A leucine on one helix of the target, a putative glycoprotein/receptor from Gammaproteobacteria, marked the spot where much of a nanobody's CDR2 loop came to rest. Around it lay a largely nonpolar surface edged with lysines. All structures here were predicted, and each verdict on binding came from scoring a modelled interface, not from measurement.

Target sequence: MNNAAGILQYCAKQKLASVTDAENIKNQVLEKAGLNSEEQKEDTNYLDGIQGLLKTKDGQQLNLDNIGTTPLAEKVKTKACDLVLKQGLNFIS

Starting nanobody: QVQLQESGGGLVQAGGSLRLSCAASGSSISDAVLGWYRQAPGKQREFVAISFEGETDYAGSVKGRFTISRDNAKNTVYLQMNSLEPEDTAVYYCNVQEGIAAYWGQGTQVTVSA

Here is the predicted structure of the unmutated complex.
Amino acid sequence: MNNAAGILQYCAKQKLASVTDAENIKNQVLEKAGLNSEEQKEDTNYLDGIQGLLKTKDGQQLNLDNIGTTPLAEKVKTKACDLVLKQGLNFIS
Amino acid sequence: QVQLQESGGGLVQAGGSLRLSCAASGSSISDAVLGWYRQAPGKQREFVAISFEGETDYAGSVKGRFTISRDNAKNTVYLQMNSLEPEDTAVYYCNVQEGIAAYWGQGTQVTVSA
């Protein structure tokens, strides 16, 4: 879940999700996962997430920032952000 | 679980063409984000092409020469590569993203000789 929290921060910064929703869910995910603000700054999975690197449970990776800034790239990033938001909501519920 | 099998790579002279195929099994690709990436020796894997919801996009270095397509009935992704250059030499990987899950094939080697 640390990577998902980082992706939510990425999504808010890139305006691919509601800033309020993404940051609120990110903070709740990190709190439930037990990371304080100092641990977040050093967590590799979280830091990779804020760079846009989406990591799956199977160790597969997709760099959202590497698919460009065209309308299709934005659509794909927005979809990924919506799914990560849903994942974060399920985790804290 | 989606499994991906690339084929169609090989050796071709500059100016030539190749068509890569990526057969998917285990799930339908109809609603998936489909992509092609490549990795040259000593470099990071780089974006080549992406397809989602009937739209496509390409890296600037391949735009106009490469075409991604899909055949949902055959559950297969294609990359048509025309006007190949030595700089296109790499292992090419297909990528399928289904929800938050990403799947990669094992790669197929493309070598373009001068």

Residues were numbered sequentially along each chain, not by an antibody scheme. The leucine was target L72, on a helical face that continued through K75, V76, K79, A80, L83 and V84. The nanobody's CDR1 and CDR2 covered the first part of this face, while CDR3 reached L83 and the strand residue L62. Framework residues F47 and W104 met a neighboring target loop and strand. A script chose the mutations, and each round was compared with the current lead, initially the starting nanobody.

Round 1 changed V to I at position 33, in CDR1, and predicted affinity was lower. The binder's V33 had rested against target V76, whereas the mutant could not be placed on the target with confidence. Isoleucine adds only one carbon, so the space there may have been tight. Valine was kept.

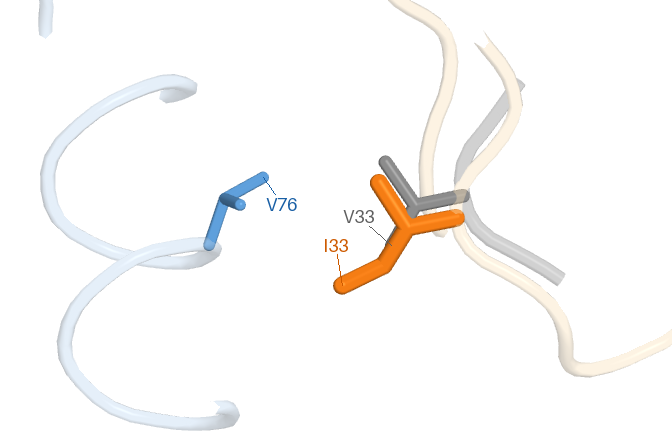
V to I at position 33 beside target V76, with the old side chain in gray, the new one in orange and the target in blue. The close-ups each come from a single predicted structure, whose polar contacts are dashed; only those that persist from model to model count as bonds in the text.

In round 2, E to T at position 53, in CDR2, was disfavored by the calculation. The binder's E53 had formed a salt bridge with target K75, and the mutant's placement was uncertain. Threonine is shorter and uncharged, so losing that charge pair was the likely cause. Glutamate stayed.

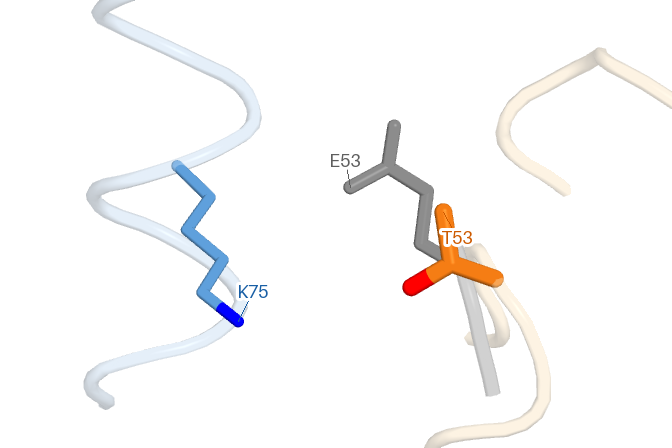
E to T at position 53, shown with target K75.

Round 3 brought I to L at position 100, in CDR3, and the modelled interaction got stronger. Isoleucine had lain against target L83, while leucine reached both L83 and V84. The two side chains are the same size, but leucine branches farther from the backbone, which apparently suited this nonpolar patch. This variant became the current lead.

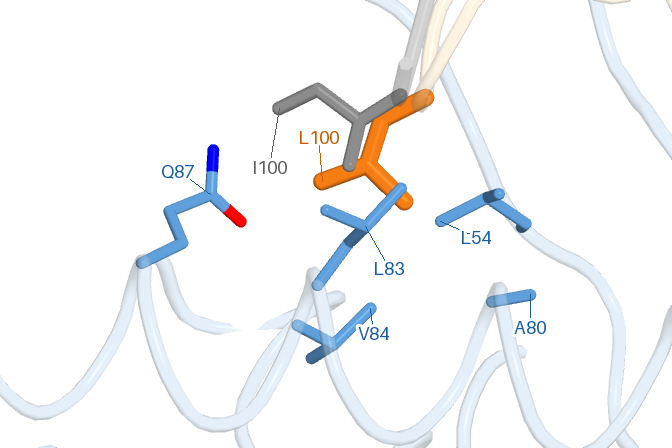
I to L at position 100, shown with target L54, A80, L83, V84 and Q87.

L to F at position 100, in round 4, was far inferior by the score. In place of leucine's contacts with target L83 and V84, there was no reliable model of the complex. A rigid aromatic ring was probably too bulky for the patch, and leucine was retained.

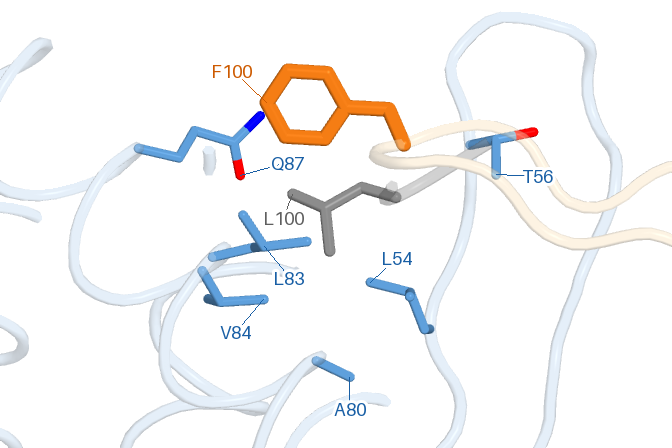
L to F at position 100, laid onto the earlier design's pose, with target L54, T56, A80, L83, V84 and Q87.

Round 5 changed F to Y at position 52, in CDR2, which was predicted to be tolerated, with little change either way. Phenylalanine had lain across target L72, K75, V76 and K79, and tyrosine kept all of these but K79. The shared ring seemed to do the work, with no evident benefit from the hydroxyl. The current lead was unchanged.

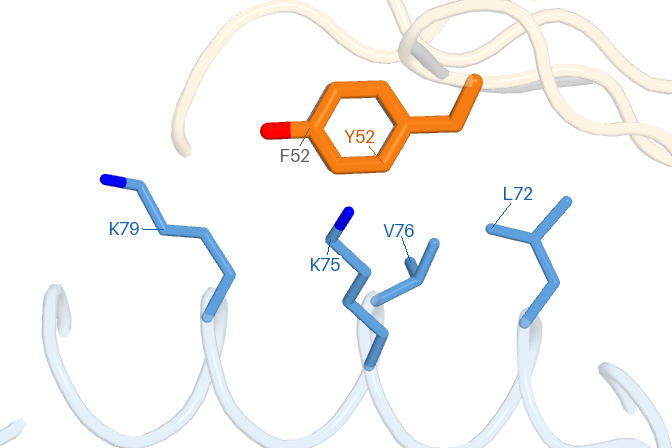
F to Y at position 52, shown with target L72, K75, V76 and K79.

Round 6 combined E to D at position 55, D to E at position 57, G to N at position 99 and A to S at position 102, and predicted affinity was much lower. In the current lead, CDR2 residue E55 lay against target L72 and paired with K75, while D57 touched L72 and hydrogen-bonded to T70. In CDR3, G99 only grazed target L83, and A102 the strands around Q61. The mutant had no dependable binding arrangement. Swapping the acids preserved charge but altered reach, which may have mattered, although no single mutation could be blamed. The set was discarded.

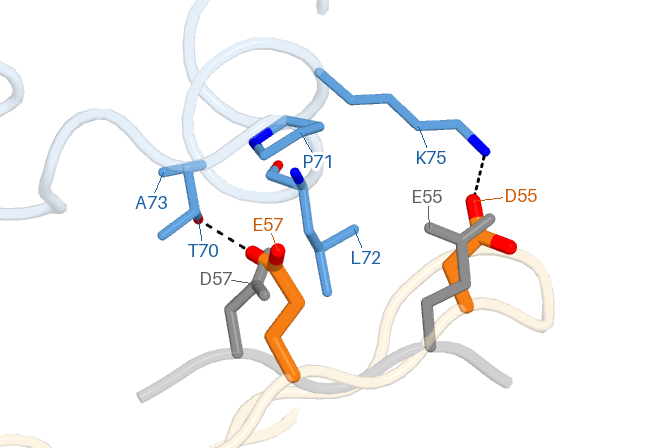
D to E at position 57 and E to D at position 55, shown with target T70, P71, L72, A73 and K75.

Round 7 combined I to L at position 50, F to Y at position 52, D to G at position 57 and A to N at position 101, and the set was favored by the calculation. In CDR2, L50 kept isoleucine's contact with target L72 but exchanged V76 for A73. Y52 retained the ring's contacts and added a hydrogen bond to target K79, while G57 gave up the hydrogen bond to T70 and only brushed T70 and L72. In CDR3, N101 skimmed target T56, as alanine had, and also K57.

Elsewhere, the binder's F47 gained contact with target G68, and W104 lost its contact with Q60. CDR2 may have settled more comfortably around L72, but the credit could not be divided, and tyrosine alone had made little difference. All four mutations were carried forward.

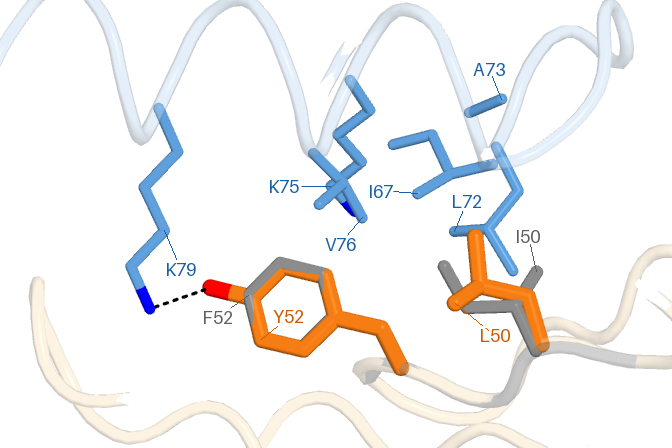
F to Y at position 52 and I to L at position 50, shown with target I67, L72, A73, K75, V76 and K79.

Round 8 tried L to F at position 100 in this new background, and the modelled interaction got much weaker. Leucine had by then been touching target Q87 as well as L83 and V84, while the phenylalanine variant again could not be positioned reliably. The changes elsewhere had apparently made no room for a ring, so leucine stayed.

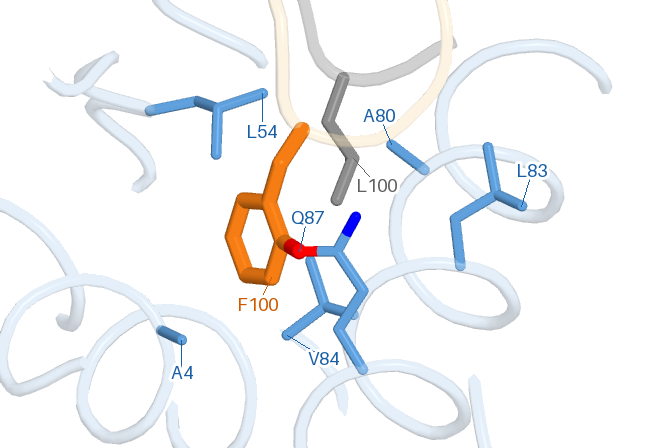
L to F at position 100, shown with target A4, L54, A80, L83, V84 and Q87.

In round 9, L to Y at position 100 was predicted to be severely damaging. Leucine's contacts with target L83, V84 and Q87 once more gave way to an uncertain complex. Both aromatic residues had now fared alike, which pointed to size and shape more than to the hydroxyl. The mutation was dropped.

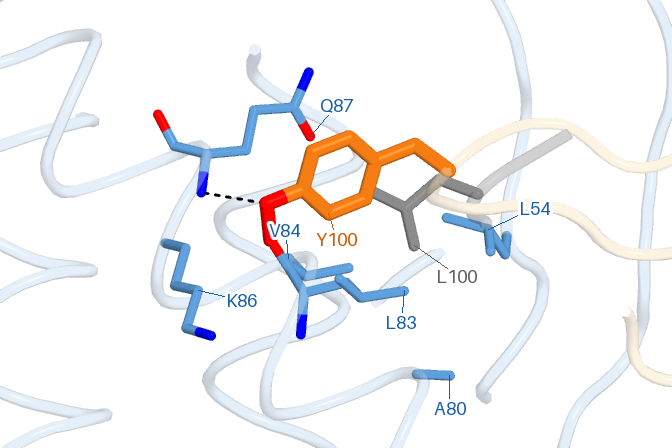
L to Y at position 100, shown with target L54, A80, L83, V84, K86 and Q87.

Round 10 changed Q to M at position 97, in CDR3, and the result was superior by the score. Both side chains lay against target L62, but methionine offered it a nonpolar surface in place of a polar amide. The binder's L100 also gained contact with target L54, and W104 with L62, suggesting a more continuous hydrophobic cluster. The variant became the current lead.

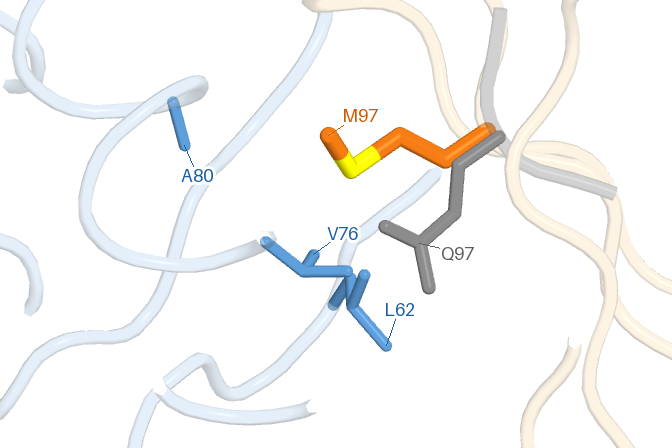
Q to M at position 97, shown with target L62, V76 and A80.

With V to A at position 33, in round 11, predicted affinity was lower. Alanine still touched target V76, as valine had, but presumably filled the space less completely. Together with round 1, this suggested a narrow size preference, and valine remained.

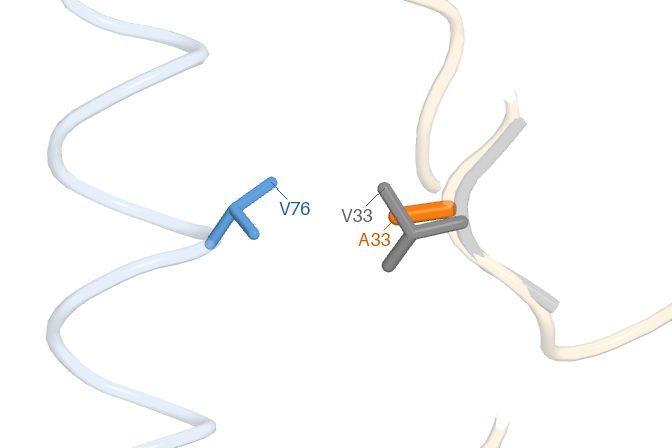
V to A at position 33, shown with target V76.

Round 12 changed L to V at position 50, which was strongly disfavored by the calculation. Leucine had reached target L72 and A73, whereas the shorter valine reached only L72. The binder's W104 also lost contact with target L62, although E53 gained some with K75. Valine probably left a gap beside the helix, and leucine was kept.

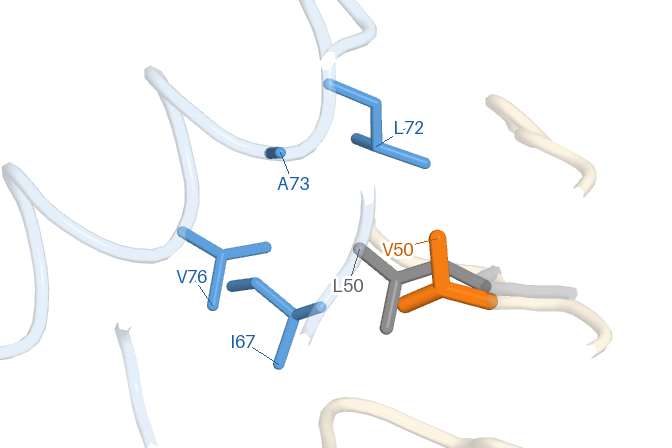
L to V at position 50, shown with target I67, L72, A73 and V76.

M to L at position 97, in round 13, was predicted to be advantageous. Both residues lay against target L62, so the contacts did not explain the gain. Leucine is less flexible than methionine and may have fitted the same nonpolar site more snugly. It was carried forward.

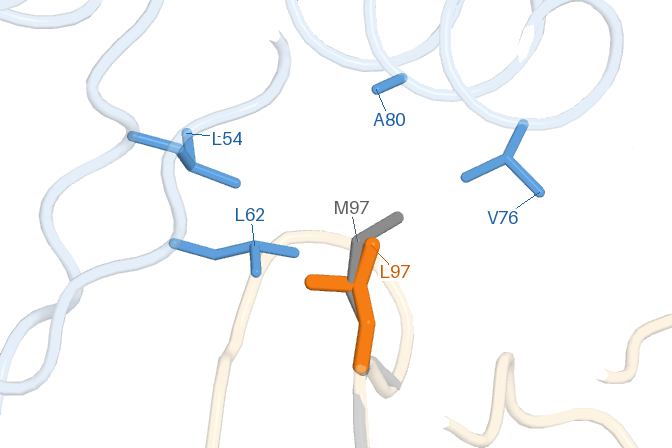
M to L at position 97, shown with target L54, L62, V76 and A80.

Round 14 combined V to L at position 33, L to M at position 50, Y to R at position 58 and L to E at position 97, and the variant was far inferior by the score. The replaced residues had met target V76, L72 with A73, T70 (only lightly) and L62, respectively, and the mutant yielded no trustworthy complex. A charge beside L62 and extra bulk beside V76 were plausible causes, but neither was isolated. None of the mutations was kept.

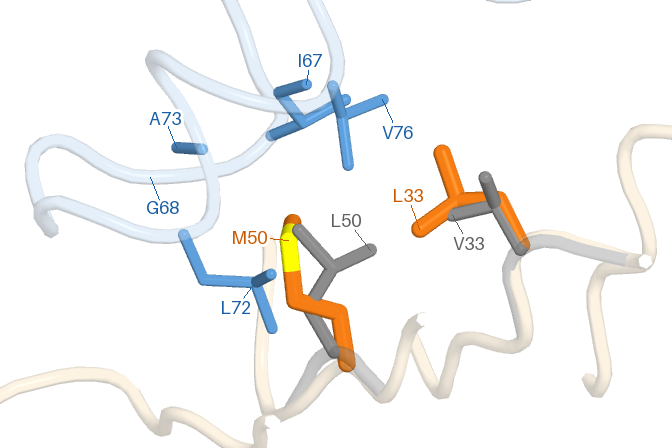
L to M at position 50 and V to L at position 33, laid onto the earlier design's pose, with target I67, G68, L72, A73 and V76.

Round 15 combined L to I at position 50, E to D at position 55, Y to F at position 58 and L to I at position 100, and the modelled interaction got much weaker. In the current lead, L50 met target L72 and A73, E55 met L72 and paired with K75, Y58 grazed T70, and L100 nestled among L54, A80, L83 and V84. The mutant's position on the target was uncertain. Each substitution was conservative, but three altered the shape or reach of a well-engaged side chain. Isoleucine at position 100 had already trailed leucine in round 3, though its share here was unknown. The current lead stood.

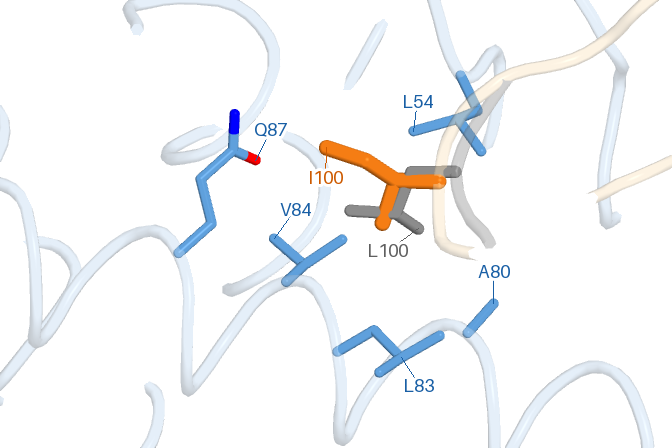
L to I at position 100, shown with target L54, A80, L83, V84 and Q87.

Round 16 changed A to S at position 102, and predicted affinity was about the same. Alanine had only skimmed target T56, Q60, Q61 and L62, whereas serine hydrogen-bonded to the backbone of Q61. Meanwhile, the binder's Q1 lost a hydrogen bond to target D58, which perhaps offset the gain. Alanine was retained.

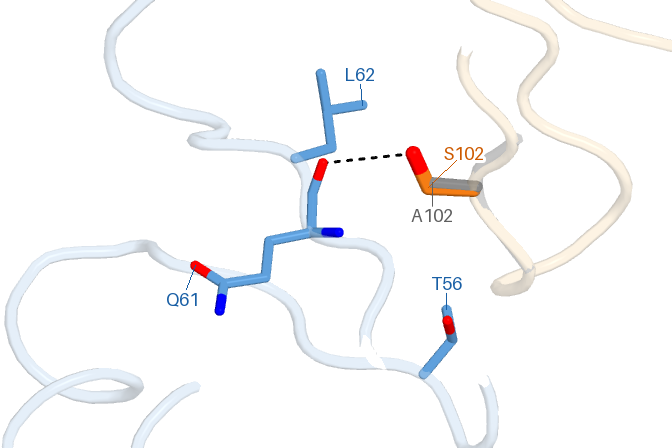
A to S at position 102, shown with target T56, Q61 and L62.

The best design overall was therefore the one from round 13, which differed from the start by L50, Y52, G57, L97, L100 and N101. It was far superior to the starting nanobody by the score, and its interface was predicted with confidence.

Final nanobody: QVQLQESGGGLVQAGGSLRLSCAASGSSISDAVLGWYRQAPGKQREFVALSYEGETGYAGSVKGRFTISRDNAKNTVYLQMNSLEPEDTAVYYCNVLEGLNAYWGQGTQVTVSA

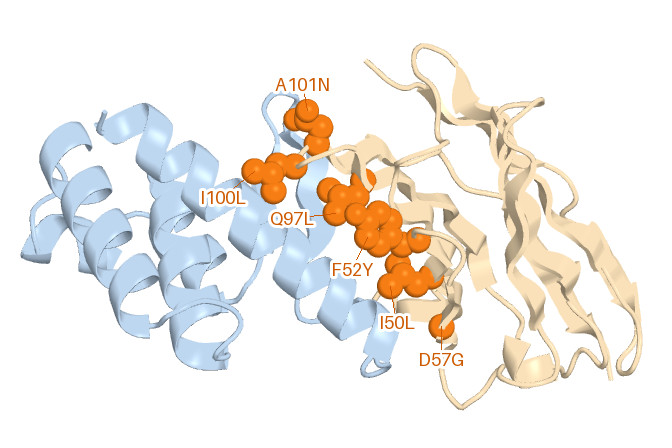
The whole final complex, with the target in pale blue, the binder in pale orange and the side chains that differ from the start as orange spheres.

Taken together, the predictions favored aliphatic side chains of closely matched size and shape. Leucine suited binder position 100 among target L54, A80, L83 and V84, position 97 against L62, and position 50 against L72 and A73, while valine suited position 33 against V76. Either phenylalanine or tyrosine served at position 52, across target L72, K75 and V76. The glutamates at binder positions 53 and 55 paired with target K75, though only the first was tested alone. Framework residues completed the interface, with F47 against target I67 and G68, W104 against L62 and the Q61 backbone, and hydrogen bonds from Q1 to D58 and from the R45 backbone to N66.

The calculations argued against aromatic rings at position 100, a larger or smaller residue at 33, a shorter one at 50, a polar one at 97 and loss of the charge at 53. On this target, they rewarded a close nonpolar fit more reliably than an added hydrogen bond.